# A nanobody against a tetratricopeptide repeat protein

The surface this nanobody covered was a largely hydrophobic patch of helices, with charged side chains at its edges and a loop near the end of the chain. It belonged to a tetratricopeptide repeat protein from Enterobacteriaceae.

Target sequence: CWTKGTRSVMLDTAVKDCTRAIELSEDTSGPLDSRAMVWFRLGRFEDALADLDAVLAAEPGQAASRFLRAVVLQQLRRDAEAASELKIARRITPSV

Starting nanobody: EVQLVESGGGLVQAGGSLRLSCVASGIITDDSFLAWYRQPPGNERDWVATIFGGLILYADSVKGRFTVSRDNAKNTLYLQMNSLEPEDTATYYCWDFFKEIWGQGTLVTVSS

This is the structural model for those sequences.
């Protein structure tokens, strides 16, 4: 569902694809992370935040989601929360 | 198949500058989700900076001294390091969050 989220593509279709993948999956972290990125591209920051909260509740150590959440919080002018998120994110080394 | 290759490391005096490059074998776009990490000798890898779209986040310890940039035409991510300090000594790695790959690293040594 992420590949449709690029510039000049149908972002509404990408949201629908990610939503369907969430409904079908037992492990929804990947599709939720993808939908959060599409929401971010659409300027739907509160929707992006909700999806990232769900990812991080299940996988607190997901570095990409932490960094994206910090970016989303900055867009919402919630700078103190963004700074706290960055402190957490910078301690997470992605596994190989 | 997909690889990231860092270069530009070396020995530099405190206060000096270096520019690191990370060349991707795949395509880099505005939607790429990339980062620089560093591993000081005897320590764990530590986050330096992240770039996603037009937004760049820096660790407090490097803010104002390091600058990340991206050249999509060359599939290259850059790290311009100015005002280097001995504590910046580390192996520097680039990371791609979507492809989940590390580069092999480039060593930066900052002498006092």
């Amino acid at each position: 569902c992420w590949t449709k989220g690029t510039r000049s593509v149908m972002l509404d279709t990408a949201v629908k694809d990610c939503t369907r993948a969430i409904e079908l999956s037992e492990d929804t972290s990947g599709p939720l992370d993808s939908r959060a990125m599409v929401w971010f591209r659409l300027g739907r920051f509160e929707d992006a935040l909700a999806d990232l909260d769900a990812v991080l509740a299940a996988e607190p150590g997901q570095a990409a989601s932490r960094f994206l959440r910090a970016v989303v919080l900055q867009q919402l002018r919630r700078d103190a929360e963004a700074a706290s998120e960055l402190k957490i994110a910078r301690r997470i080394t992605p596994s190989v | 198949e997909v690889q990231l290759v860092e270069s530009g490391g070396g020995l530099v005096q405190a206060g000096g500058s270096l520019r690191l490059s990370c060349v991707a074998s795949g395509i880099i776009t505005d939607d790429s989700f990339l980062a620089w990490y560093r591993q000081p000798p005897g320590n764990e890898r530590d986050w330096v900076a992240t770039i996603f779209g037009g937004l760049i986040l820096y660790a407090d310890s490097v803010k104002g001294r390091f600058t990340v940039s991206r050249d999509n035409a060359k599939n290259t991510l850059y790290l311009q390091m100015n005002s280097l300090e001995p504590e910046d000594t580390a192996t520097y790695y680039c990371w791609d969050f979507f492809k989940e790959i590390w580069g092999q690293g480039t060593l930066v040594t900052v002498s006092s």

Residues are numbered sequentially along each chain, without an antibody numbering scheme. All structures and changes in binding came from computational modelling, not from experiment. Each variant was built on and compared with the best design so far, called the template.

## CDR2 and CDR1 on the helices

The first change was T50M, where the binder's threonine rested against target F67. Versus the template, the variant was predicted to be an equally good binder, and it was set aside. Methionine also reached target V71, apparently to little benefit.

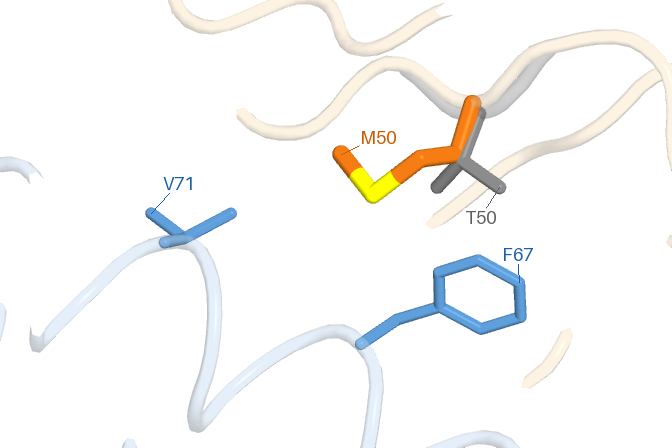
T50M beside target F67 and V71, with the old side chain in gray, the new one in orange and target residues in blue. These views use one predicted model apiece and draw its polar contacts as dashes; the text goes by what most predictions agree on, which may be fewer bonds.

D31G and L57I came together. Binder D31 touched target T6 and formed a salt bridge with R41, while binder L57 lay against target V71. Of template and variant, neither was predicted to bind better, so the template stayed. Glycine only grazed its partners, while isoleucine added target L86. Either both changes were mild or they offset each other.

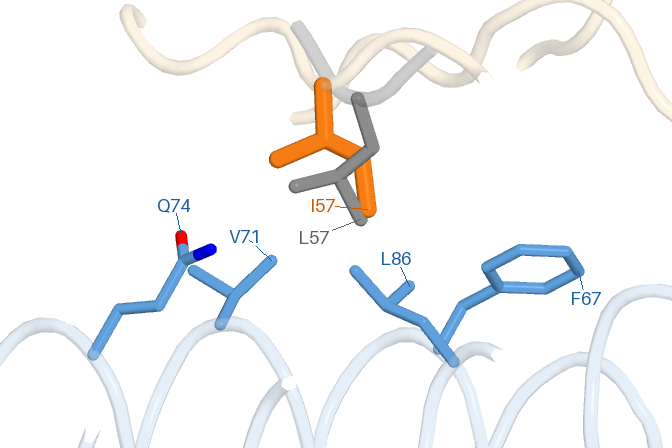
L57I with target F67, V71, Q74 and L86.

F52W enlarged a binder ring that contacted target F40 and L68. The nanobody ended up binding worse in the prediction, and the change was dropped. The model could not place this variant reliably, leaving no contacts to explain the loss.

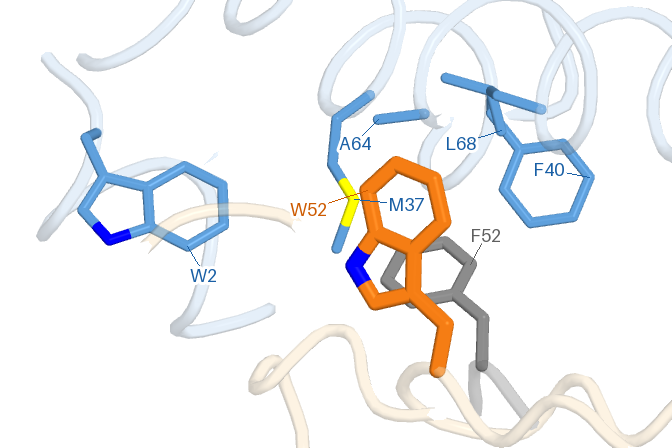
F52W with target W2, M37, F40, A64 and L68.

S32D and L57A altered a binder serine with no steady contact and the leucine on target V71. This variant was computed to bind less strongly than the template and had no dependable pose. Shortening the leucine may have removed useful packing, though the added charge could also have mattered.

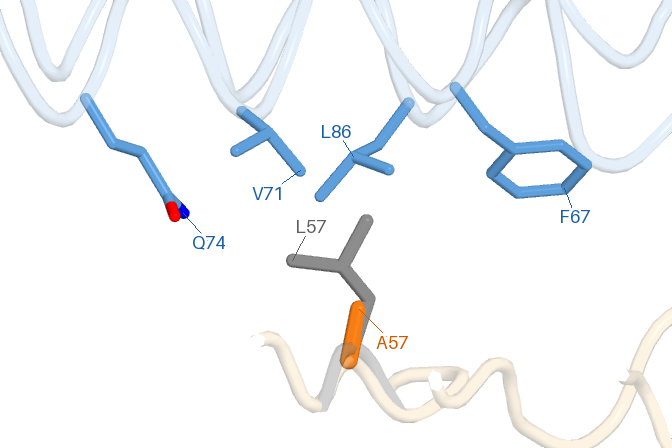
L57A, laid onto the template's pose, with target F67, V71, Q74 and L86.

D31N and L57K replaced the binder's salt bridge partner for target R41 and, again, its leucine on target V71. With both applied, predicted binding went down, and the template was retained. The pose was uncertain. Losing an ion pair and putting lysine against a hydrophobic surface were both plausible costs.

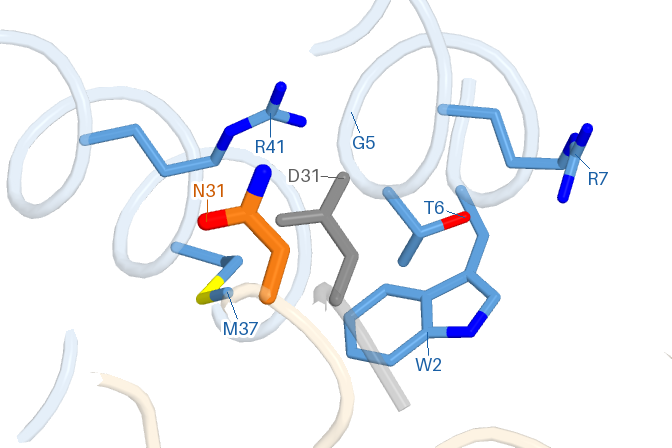
D31N with target W2, G5, T6, R7, M37 and R41.

## CDR1 and CDR3 around target M37 and A64

F33M and F98Y changed two binder phenylalanines, the first touching target M37, A64 and F67, the second target W2 and M37. The pair strengthened predicted binding and became the template. M33 met target A64, F67 and L68, while Y98 kept M37. Binder R45 lost its backbone hydrogen bond to target T93. Flexible methionine may have fitted the helices better, but neither change could be credited alone.

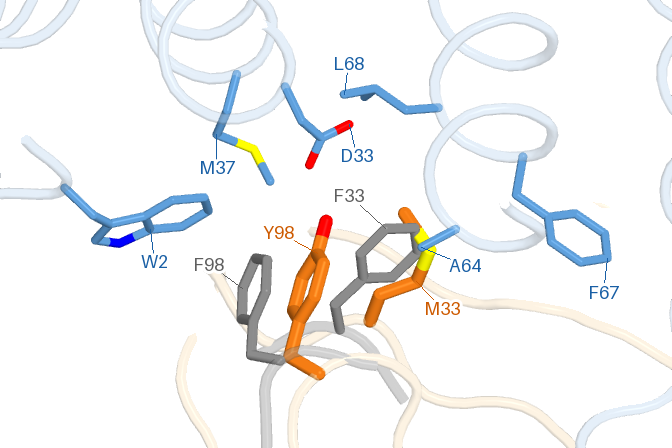
F33M and F98Y with target W2, D33, M37, A64, F67 and L68.

Next came D31E and F97H. Binder D31 now touched target W2 while pairing with R41, and binder F97 covered target A63, A64 and F67. Against the template, this variant was predicted to be a far weaker binder and was discarded. No reliable pose emerged. Polar histidine probably suited that nonpolar patch poorly, although the longer acid may have contributed.

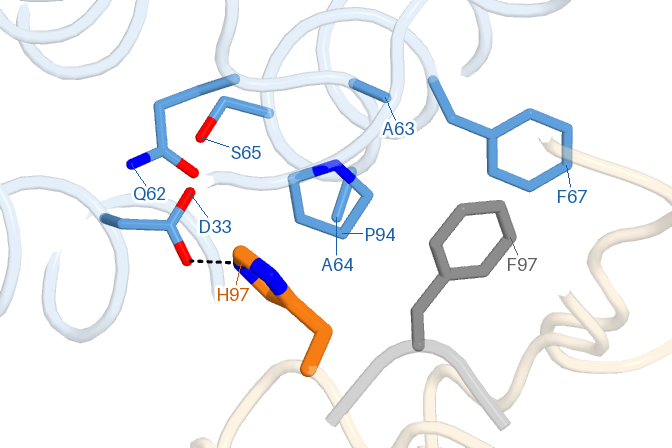
F97H with target D33, Q62, A63, A64, S65, F67 and P94.

D31N and F97W altered the same two residues, with the same prior contacts. Of the two designs, the better predicted binder was the template, which was kept. N31 hydrogen-bonded to target R41 and the backbone of G5 and T6, and W97 added target P94. These gains did not explain the decline, which may have reflected the lost charge or a bulkier ring.

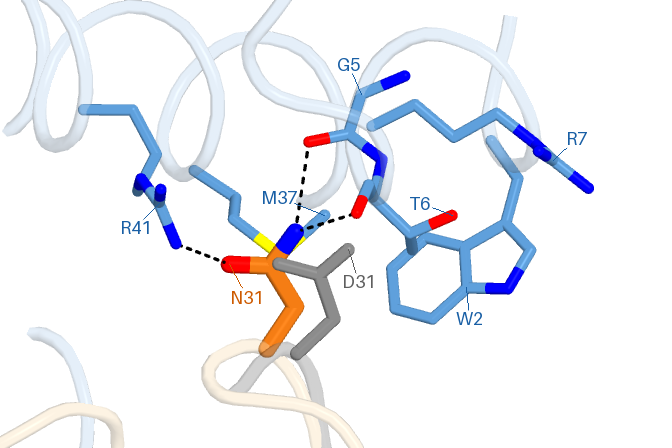
D31N with target W2, G5, T6, R7, M37 and R41.

## CDR2 along target F40 and V71

F52W returned alongside G53Q. Binder F52 by now touched target M37, F40 and L68, while G53 had no steady partner. The nanobody ended up with better predicted binding, and both changes were carried forward. W52 extended to target V71, and Q53 just brushed R41. Since F52W alone had lost earlier, any benefit from tryptophan seemed to depend on Q53 or the intervening changes at binder positions 33 and 98.

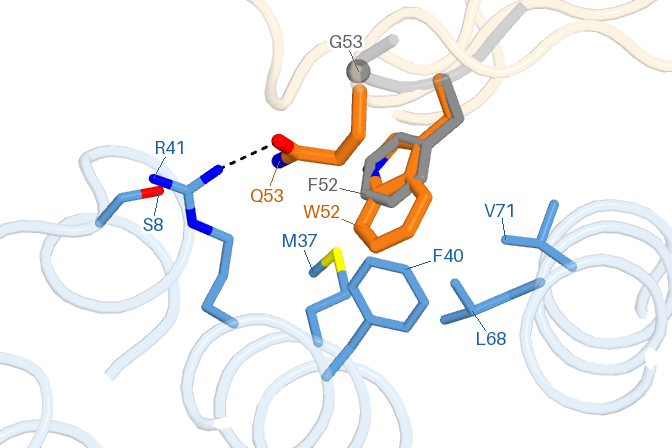
F52W and G53Q with target S8, M37, F40, R41, L68 and V71.

L57N changed only the binder leucine, then nestled against target F67, V71 and L86. The variant was computed to bind far less strongly than the template and was rejected. It lacked a trustworthy pose, but an amide among nonpolar neighbours would probably shed water without gaining hydrogen bonds. A need for hydrophobic bulk also fitted the earlier isoleucine, alanine and lysine variants.

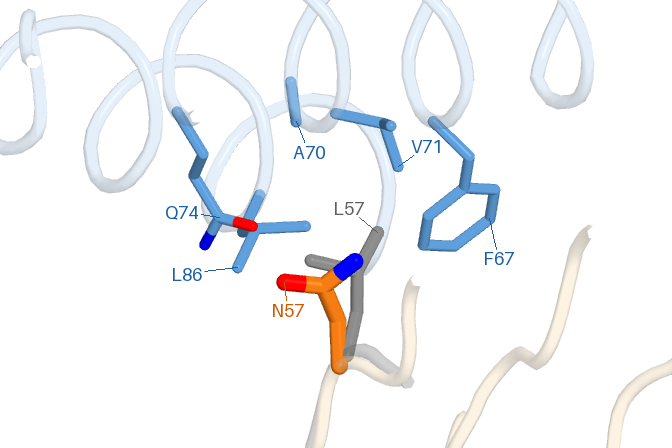
L57N, laid onto the template's pose, with target F67, A70, V71, Q74 and L86.

## Aromatic rings and loop residues in CDR3 and CDR2

Y98W replaced the binder tyrosine lying against target W2, M37 and A64. When it was applied, predicted binding fell, so tyrosine stayed. Tryptophan kept those partners and added target L68, so the contacts did not account for the loss.

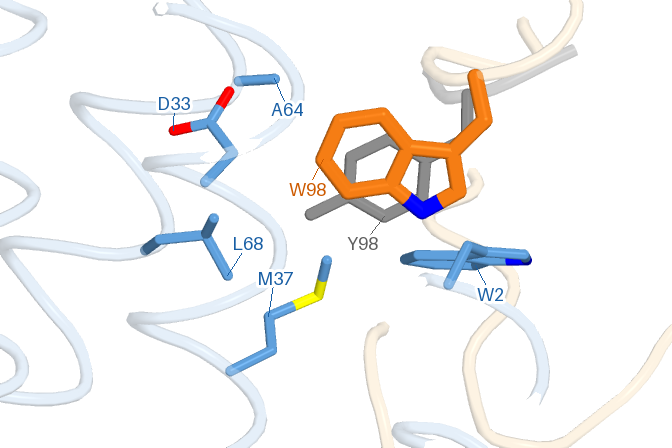
Y98W with target W2, D33, M37, A64 and L68.

L55F changed a binder leucine that touched only target F40. It strengthened modelled binding and joined the template. Phenylalanine spanned target F40, V71 and Q75, while binder D31 picked up target W2. The broader ring likely covered more of the helical surface.

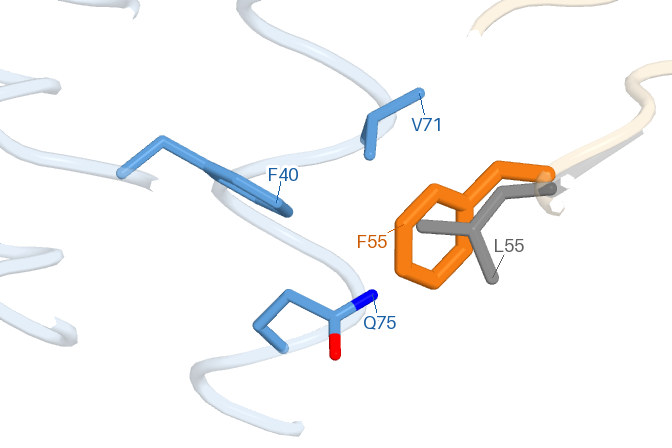
L55F with target F40, V71 and Q75.

I56P and K99R changed two binder residues with no steady target contact. Versus the template, the variant was predicted to be the stronger binder and replaced it. Neither new residue made steady contact, but binder L57 gained target A70. Proline may have steadied CDR2, though its effect was not separated from arginine's.

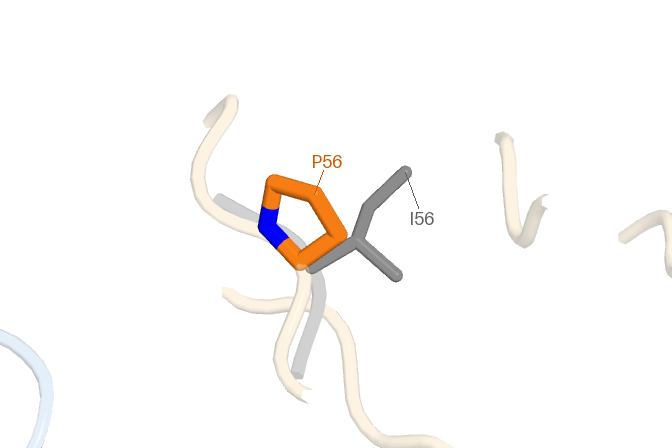
I56P, with no target residue close enough to be drawn.

F55I and F97L removed two binder rings, one on target F40, V71 and Q75, the other on target A63, A64 and F67. Of the two designs, the template was predicted to bind better and remained. I55 lost target Q75, while L97 kept its partners. Elsewhere, binder Q53 met target R41 and binder Y98 hydrogen-bonded to target D33, seemingly too little to make up for the smaller side chains.

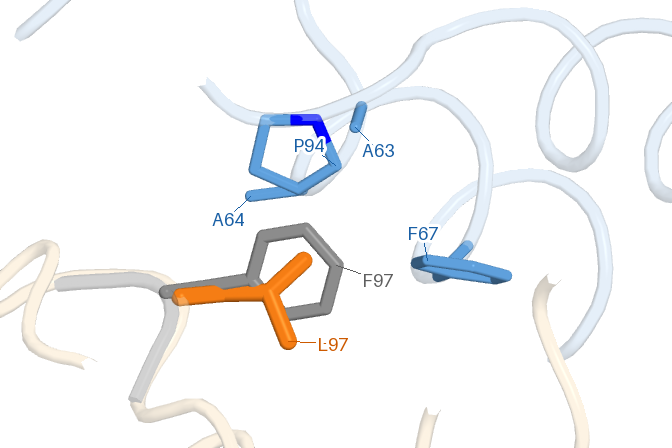
F97L with target A63, A64, F67 and P94.

## CDR1 and the flanks of CDR2

D31L and M33I replaced the binder aspartate on target T6 and R41 and the methionine on target A64, F67 and L68. Predicted binding ended up worse, and neither change was kept. L31 touched target W2, T6 and M37 but could form no salt bridge. I33 touched only target M37 and L68. Binder Q53 gained target R41, while binder Y98 lost target A64. The lost charge or reduced packing around A64 could have been responsible.

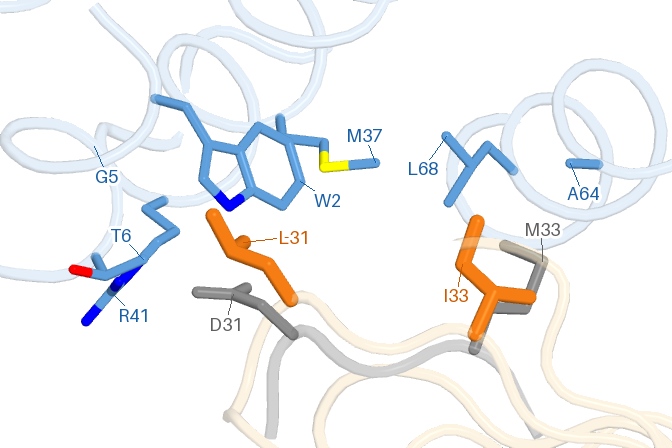
D31L and M33I with target W2, G5, T6, M37, R41, A64 and L68.

T50I and Y58T changed the binder threonine on target F67 and a tyrosine that skimmed target L86. The variant was computed to bind less strongly than the template and was dropped. I50 kept target F67 and T58 had no steady contact, but binder L57 lost target F67 and A70, suggesting that the pair had disturbed its seating.

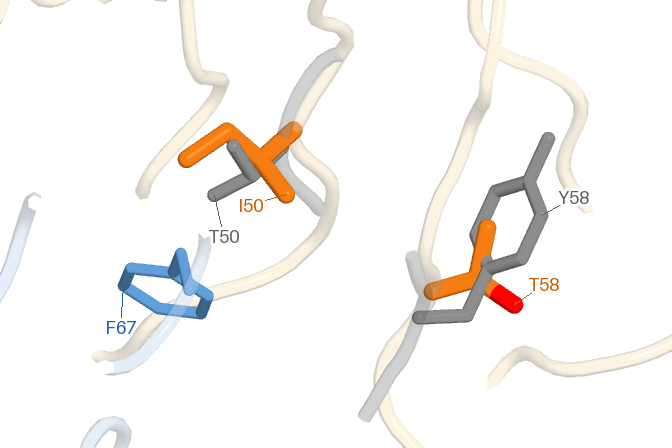
T50I and Y58T with target F67.

## The whole interface

The best design carried F33M, F52W, G53Q, L55F, I56P, F98Y and K99R. It had a confidently modelled interface and was predicted to bind far better than the start.

Final nanobody: EVQLVESGGGLVQAGGSLRLSCVASGIITDDSMLAWYRQPPGNERDWVATIWQGFPLYADSVKGRFTVSRDNAKNTLYLQMNSLEPEDTATYYCWDFYREIWGQGTLVTVSS

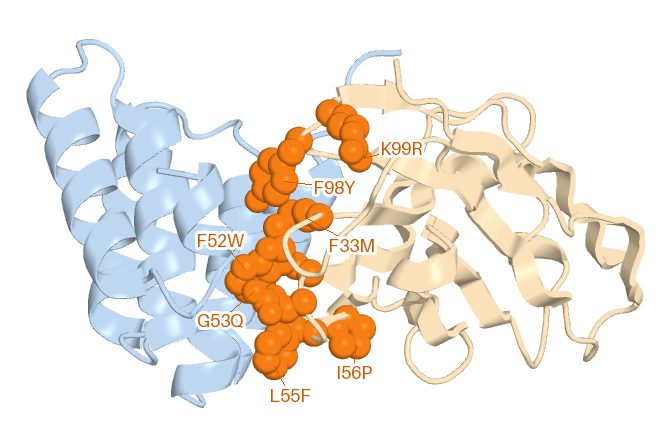
The final complex, with the target in pale blue, the binder in pale orange and the changed side chains as orange spheres.

The predictions favored hydrophobic coverage of target M37, F40, A64, F67, L68 and V71. The clearest needs were a leucine-like side chain at binder position 57 and a phenylalanine ring at 55. Binder M33, W52, F97 and Y98 completed this surface, although their support came mostly from paired changes. Binder D31 paired with target R41, yet one variant lacking that bridge held level. The unvaried framework also made contacts, with binder W47 on target F67, L86 and R90, and binder Y37, W95 and W102 around target P94.

The predictions argued against polar or very small residues at binder position 57, tryptophan at 98 and, less conclusively, replacing F97. Extra contacts alone did not assure better predicted binding, and the two F52W variants suggested judging each side chain together with its neighbours.